Designing a nanobody against 8-oxo-dGTP diphosphatase

This site on 8-oxo-dGTP diphosphatase from Gammaproteobacteria poses a problem of mixed chemistry. Acidic, basic and nonpolar side chains lie close together on its strands and loops, so a binder must cover greasy surfaces while finding partners for the charges it buries. All structures and binding outcomes here are predictions, with no measurements behind them.

Target sequence: MHHFDVAAGILCDAAGRVLIAERLGDGPFHGLWEFPGGKIAPGESPLQALTRELAEELGIEVNAAYSFMNLRHEYPDRLVTIEFFIVNQWRRDPEGREGQALRWVKKSQLGRAQLLPADEAVVAALQQMDN

Starting nanobody: DVQLVESGGGLVQPGGSLRLSCAASGFIASLSLMGWFRQAPGKEREFIGAIDLATGSTFYAVSEKGRFTISRDNSKNTLYLQMNSLRPEDTAVYYCAAALVEYGGGDAEGYWGQGTLVTVSS

Numbering is sequential along each chain rather than by an antibody scheme, and residues belong to the binder unless marked as the target's. The starting nanobody is the first running best.

1. The first design makes the change A29S in CDR1, where alanine rests against target P76. Predicted affinity is about the same, so the running best stays. The serine's backbone hydrogen-bonds to that of target D77, apparently an even trade for the earlier contact.

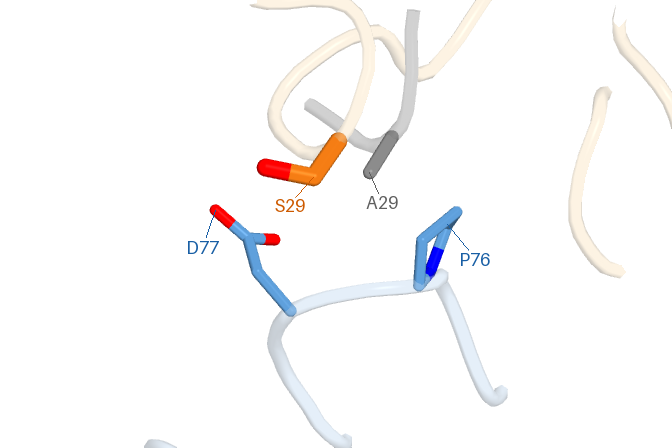
A29S beside target P76 and D77, with the old side chain gray, the new one orange and target residues blue. Dashes in these pictures mark polar contacts in a single prediction; the text goes by what most predictions agree on, which may be fewer bonds.

2. Next come S57A in CDR2 and D107H in CDR3. S57 touches target P117 and hydrogen-bonds to target E120, while D107 forms a salt bridge with target R23. The design comes out level in the prediction and is not kept. Alanine retains the packing, and histidine only grazes target R23 and L24. Two polar links vanish at no evident cost, which the contacts do not explain.

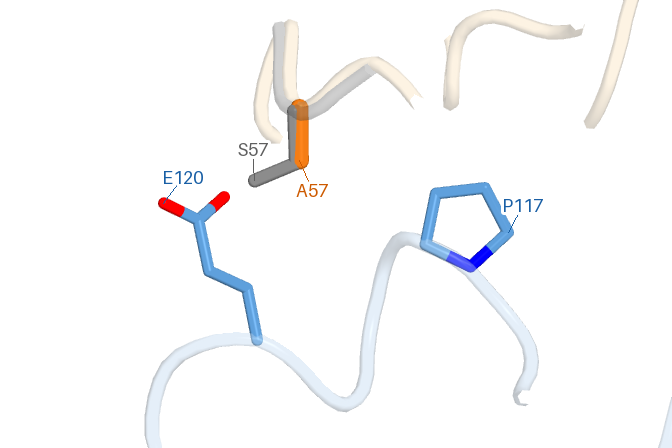
S57A with target P117 and E120.

3. Y103R replaces a CDR3 tyrosine that sits among target V6, E34, I82, F84 and L116 and hydrogen-bonds to target D119 and the target F35 backbone. This design is predicted to bind far better and becomes the running best. Arginine keeps contact with target V6 and I82 and forms a salt bridge with target D119. Pairing that charge probably outweighs the ring's broader packing.

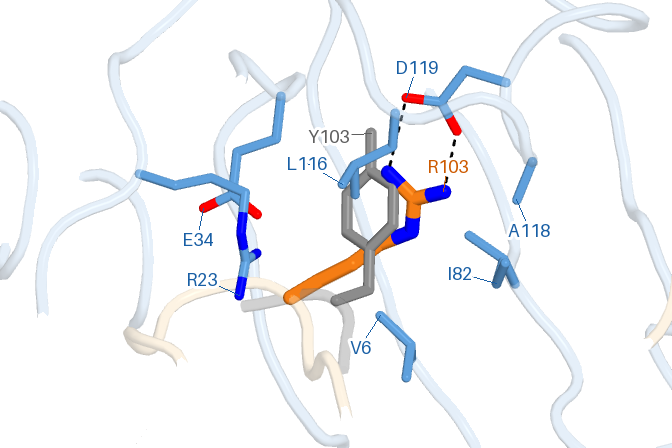
Y103R among target V6, E34, I82, L116 and D119.

4. A99V and D107A alter CDR3, where A99 touches target F29, and D107 pairs with target R23 and bonds backbone to backbone with target L24. Predicted affinity decreases sharply, and both changes are dropped. Valine still meets target F29, but A107 has no lasting contact. The lost salt bridge may matter, although design 2 tolerates its loss and valine's bulk could contribute.

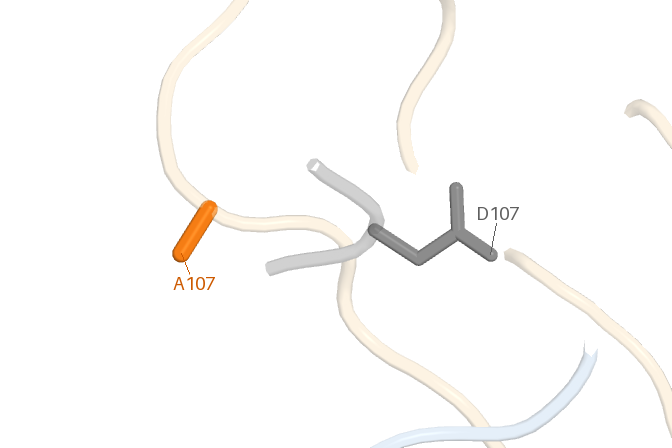
D107A, with the old binder laid onto the new pose and no target residue near enough to draw.

5. A29S returns, joined by G110S in CDR3. In the running best, A29 lies against target D77 and G110 just brushes target P28. The pair comes out ahead in the prediction and is carried forward. S110 now rests on target P28, while S29 makes only glancing contacts. Covering the proline is a plausible benefit, since A29S alone is neutral in design 1, but G110S is not tested separately.

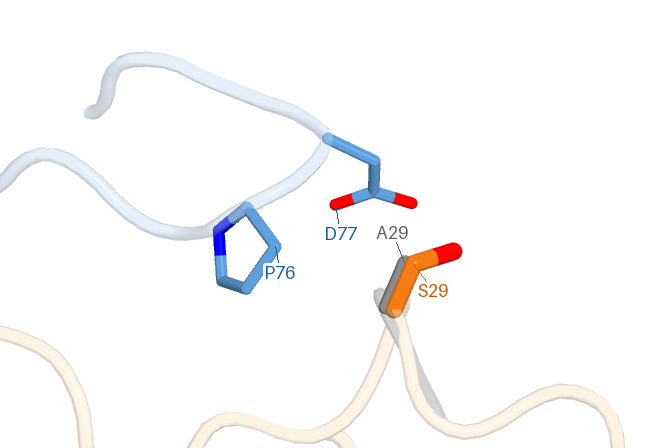
A29S near target P76 and D77.

6. L100D and E102T shift a negative charge along CDR3. L100 hardly reaches target R78, whereas E102 forms a salt bridge with target K39 and a backbone hydrogen bond to target R23. The design is inferior by the score and is set aside. Both new residues engage target R78, D100 by a salt bridge and T102 by a hydrogen bond. These gains seem not to repay the links lost with E102.

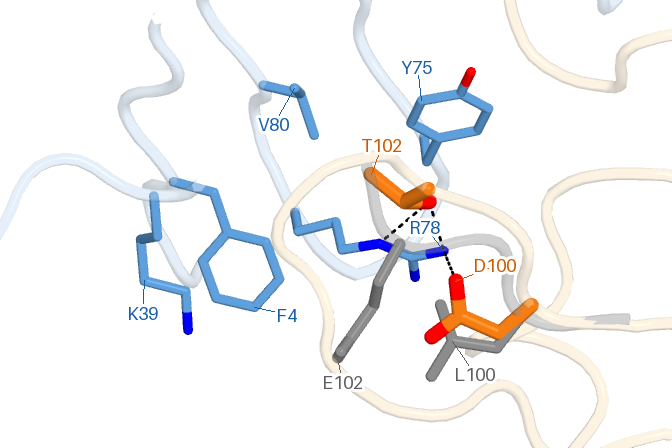
E102T and L100D with target K39, Y75, R78 and V80.

7. D52W in CDR2 is combined with L100D. D52 hydrogen-bonds to target Y75 and touches target P117 and A118, and L100 skims target R78. The design falls far behind in the prediction and is discarded. D100 again pairs with target R78, but tryptophan loses target Y75, and nearby T55 and S57 lose packing. The large ring may displace CDR2, though L100D could share the blame.

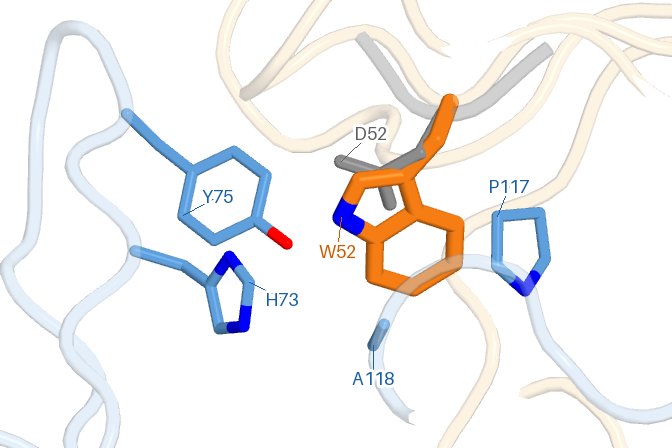
D52W among target H73, Y75, P117 and A118.

8. D107I, on its own, replaces the aspartate paired with target R23. Predicted affinity decreases greatly, so D107 stays. Isoleucine finds no stable partner, and G104 loses its backbone bond to target G37. Together with designs 2 and 4, this suggests that the position needs a polar residue, or that the salt bridge matters more once R103 is present.

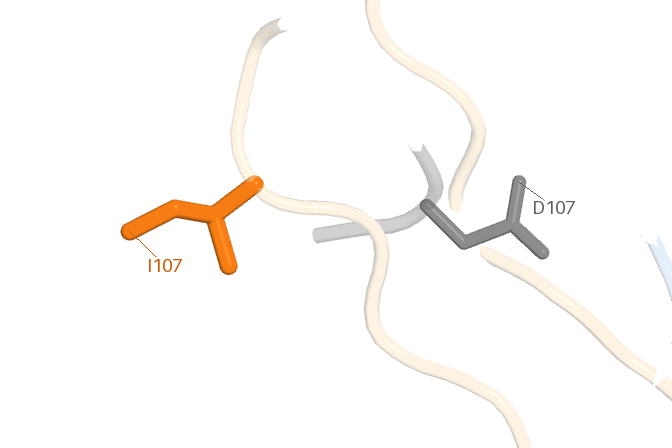
D107I, with the old binder overlaid on the new pose and no target residue within drawing range.

9. G35L adds a side chain at the end of CDR1, where glycine lies at the edge of contact with target F29. The design is predicted to bind far worse and is not kept. Its placement on the target is too uncertain for contacts to be read. Leucine may crowd the surface that receives target F29 or disturb the nanobody's own packing.

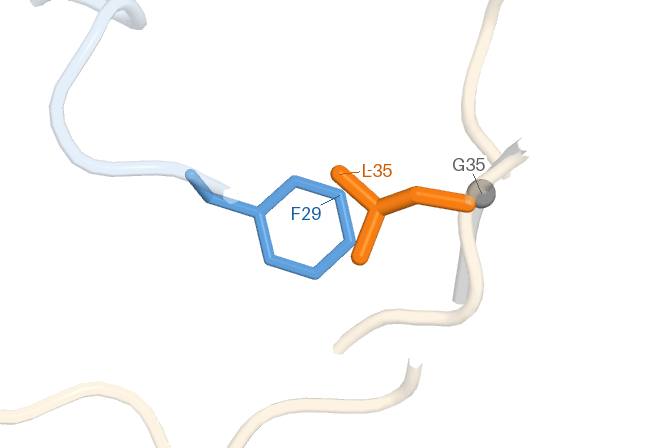
G35L near target F29, with the variant laid onto the earlier design's pose.

10. A98F and G104Y put aromatic rings into CDR3. A98 grazes target F29, while the G104 backbone hydrogen-bonds to target E34 and G37. By the score, the result is far inferior, and neither change survives. Tyrosine spreads over target V6 and E34 through G38 and bonds to the target F35 backbone, but both glycine bonds disappear, and F98 adds little. Extra contact probably cannot replace a closely fitted backbone.

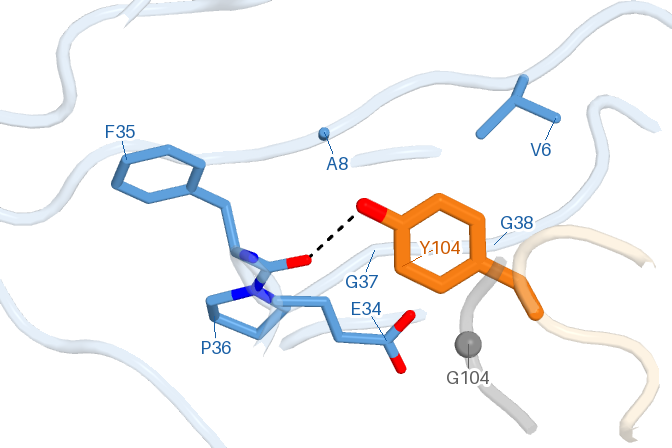
G104Y against target V6 and E34 through G38.

11. R103W and G104T change neighbors in CDR3: the arginine paired with target D119 and the glycine bonded to target E34 and G37. The design comes out far behind in the prediction, leaving the running best in place. Tryptophan touches target V6, H73, V80 and I82, among others, and threonine meets target G38. Losing the salt bridge, the glycine's bonds or both is the likely cost.

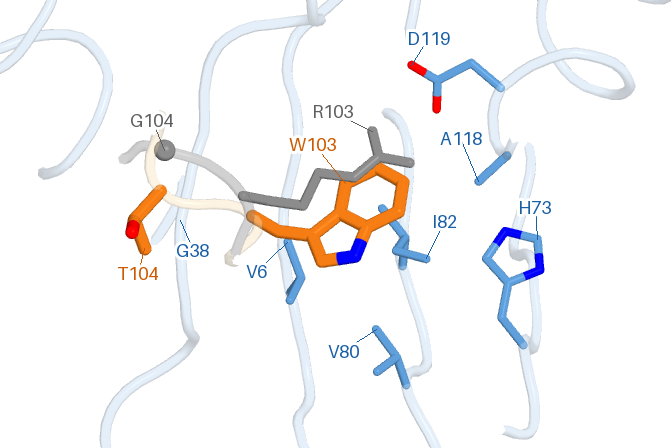
R103W and G104T with target V6, G38, H73, I82 and D119.

12. A54R in CDR2 accompanies G106Y in CDR3. A54 lies along target H73, E74 and Y75, and the G106 backbone bonds to target R23. Predicted affinity decreases steeply, and the pair is dropped. Y106 keeps the backbone bond and R54 adds a hydrogen bond to target H73, but D52 loses target Y75 and A118. The longer side chain at 54 may push this neighbor away.

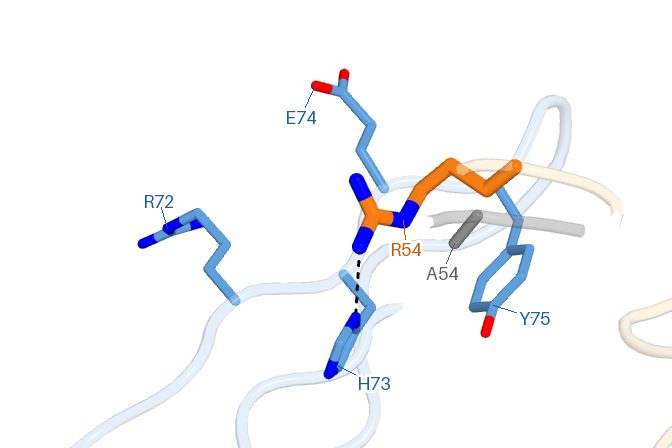
A54R along target R72, H73, E74 and Y75.

13. L31D adds a charge to CDR1 while D52L removes one from CDR2. L31 lightly touches target Y75, P76 and R78, and D52 hydrogen-bonds to target Y75. Predicted to bind much worse, this design is left behind. No reliable binding arrangement emerges, so contacts cannot explain the result, although leucine's inability to make the aspartate's hydrogen bond would fit design 7.

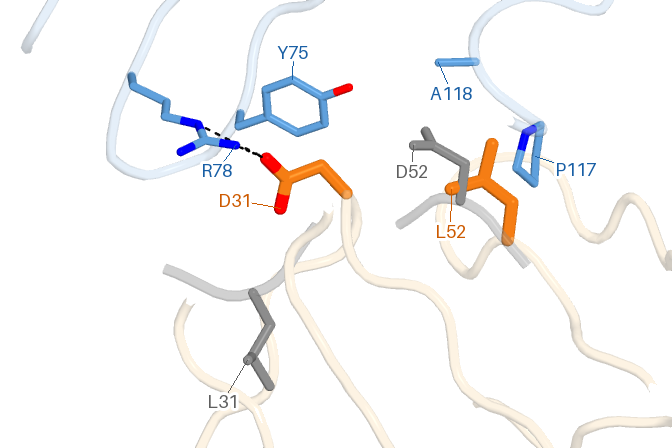
D52L and L31D with target Y75, R78, P117 and A118.

14. S29A and S32D replace CDR1 serines, the first loosely near target P76 through R78 and the second against target Y75. The design is far inferior by the score, so both serines stay. A29 meets target P76 and D32 gains a salt bridge with target R78, yet D52 loses target Y75 and A118. As in design 12, a new polar link may come at the expense of a more useful one.

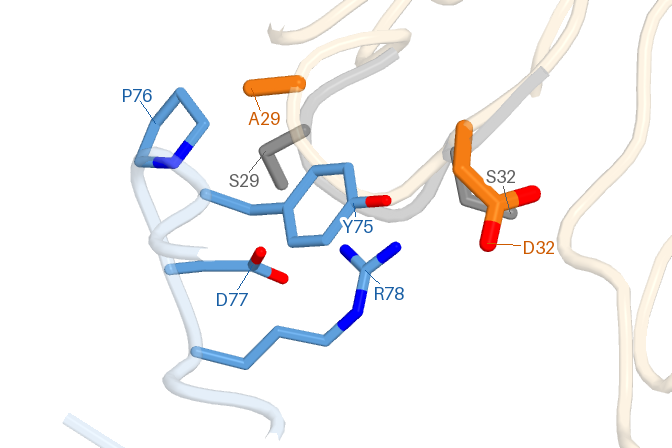
S29A and S32D beside target Y75, P76, D77 and R78.

15. F59L exchanges a CDR2 ring that lies against target R112 and Q114 for a smaller, branched side chain. Predicted affinity increases, making this the running best. Leucine settles among target L32, Q114 and P117, while framework residues F47 and V62 gain contact with target F29 and Q114, respectively. Less bulk probably lets this face of the nanobody sit closer.

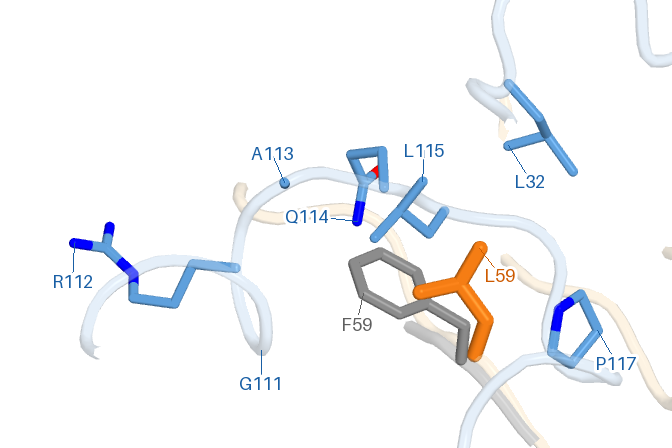
F59L among target L32, R112, Q114 and P117.

16. L100R and V101I alter CDR3, where L100 scarcely meets target R78 and V101 touches target R23 and L116. The prediction is essentially unchanged, and neither change is adopted. Isoleucine adds contact with target F29, while arginine lies against the like-charged target R78. Added packing and charge repulsion may cancel.

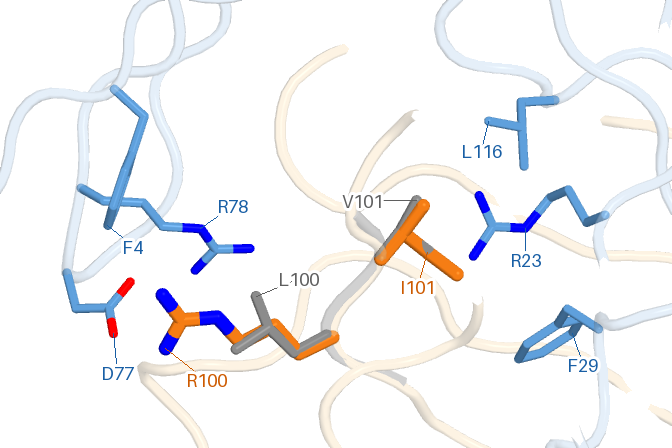
V101I and L100R with target R23, F29, R78 and L116.

The best overall is design 15, which carries A29S, F59L, Y103R and G110S. It is predicted to bind far better than the starting nanobody, and its interface is modelled with confidence.

Final sequence: DVQLVESGGGLVQPGGSLRLSCAASGFISSLSLMGWFRQAPGKEREFIGAIDLATGSTLYAVSEKGRFTISRDNSKNTLYLQMNSLRPEDTAVYYCAAALVERGGGDAESYWGQGTLVTVSS

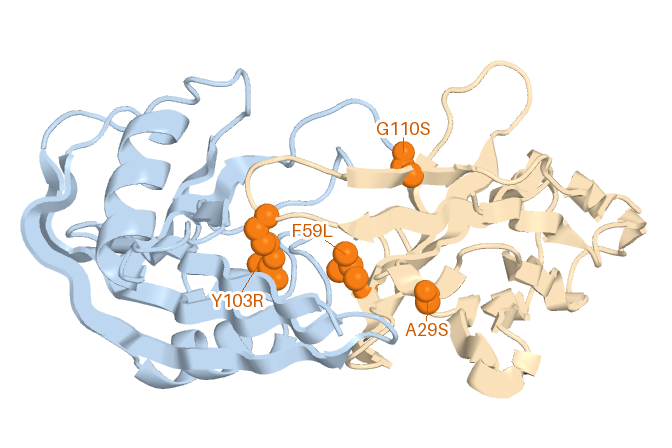
The final complex, with the target pale blue, the binder pale orange and side chains that differ from the start as orange spheres.

Against this target, the predictions favor a CDR3 that matches charges: R103 with target D119, E102 with target K39, and D107 with target R23. Single changes support the choices at 103 and 107, while the evidence for E102, and for a glycine at 104 that bonds to target E34, comes from paired changes.

Around that loop, they favor modest side chains that fit closely. Leucine at 59 suits the patch formed by target L32, Q114 and P117, and serine at 110 joins L33, F37, F47 and W112 in covering target P28 and F29. Aspartate at 52 appears worth protecting, because every design that loses its hydrogen bond to target Y75 is predicted to bind far worse.

The predictions argue against bulk at 35 and a nonpolar residue at 107 and, less directly, against large side chains at 52, 54 and 104. They also discourage placing acids at 32 or 100 to reach target R78: the salt bridge forms, but each design containing it loses contacts elsewhere and has lower predicted affinity.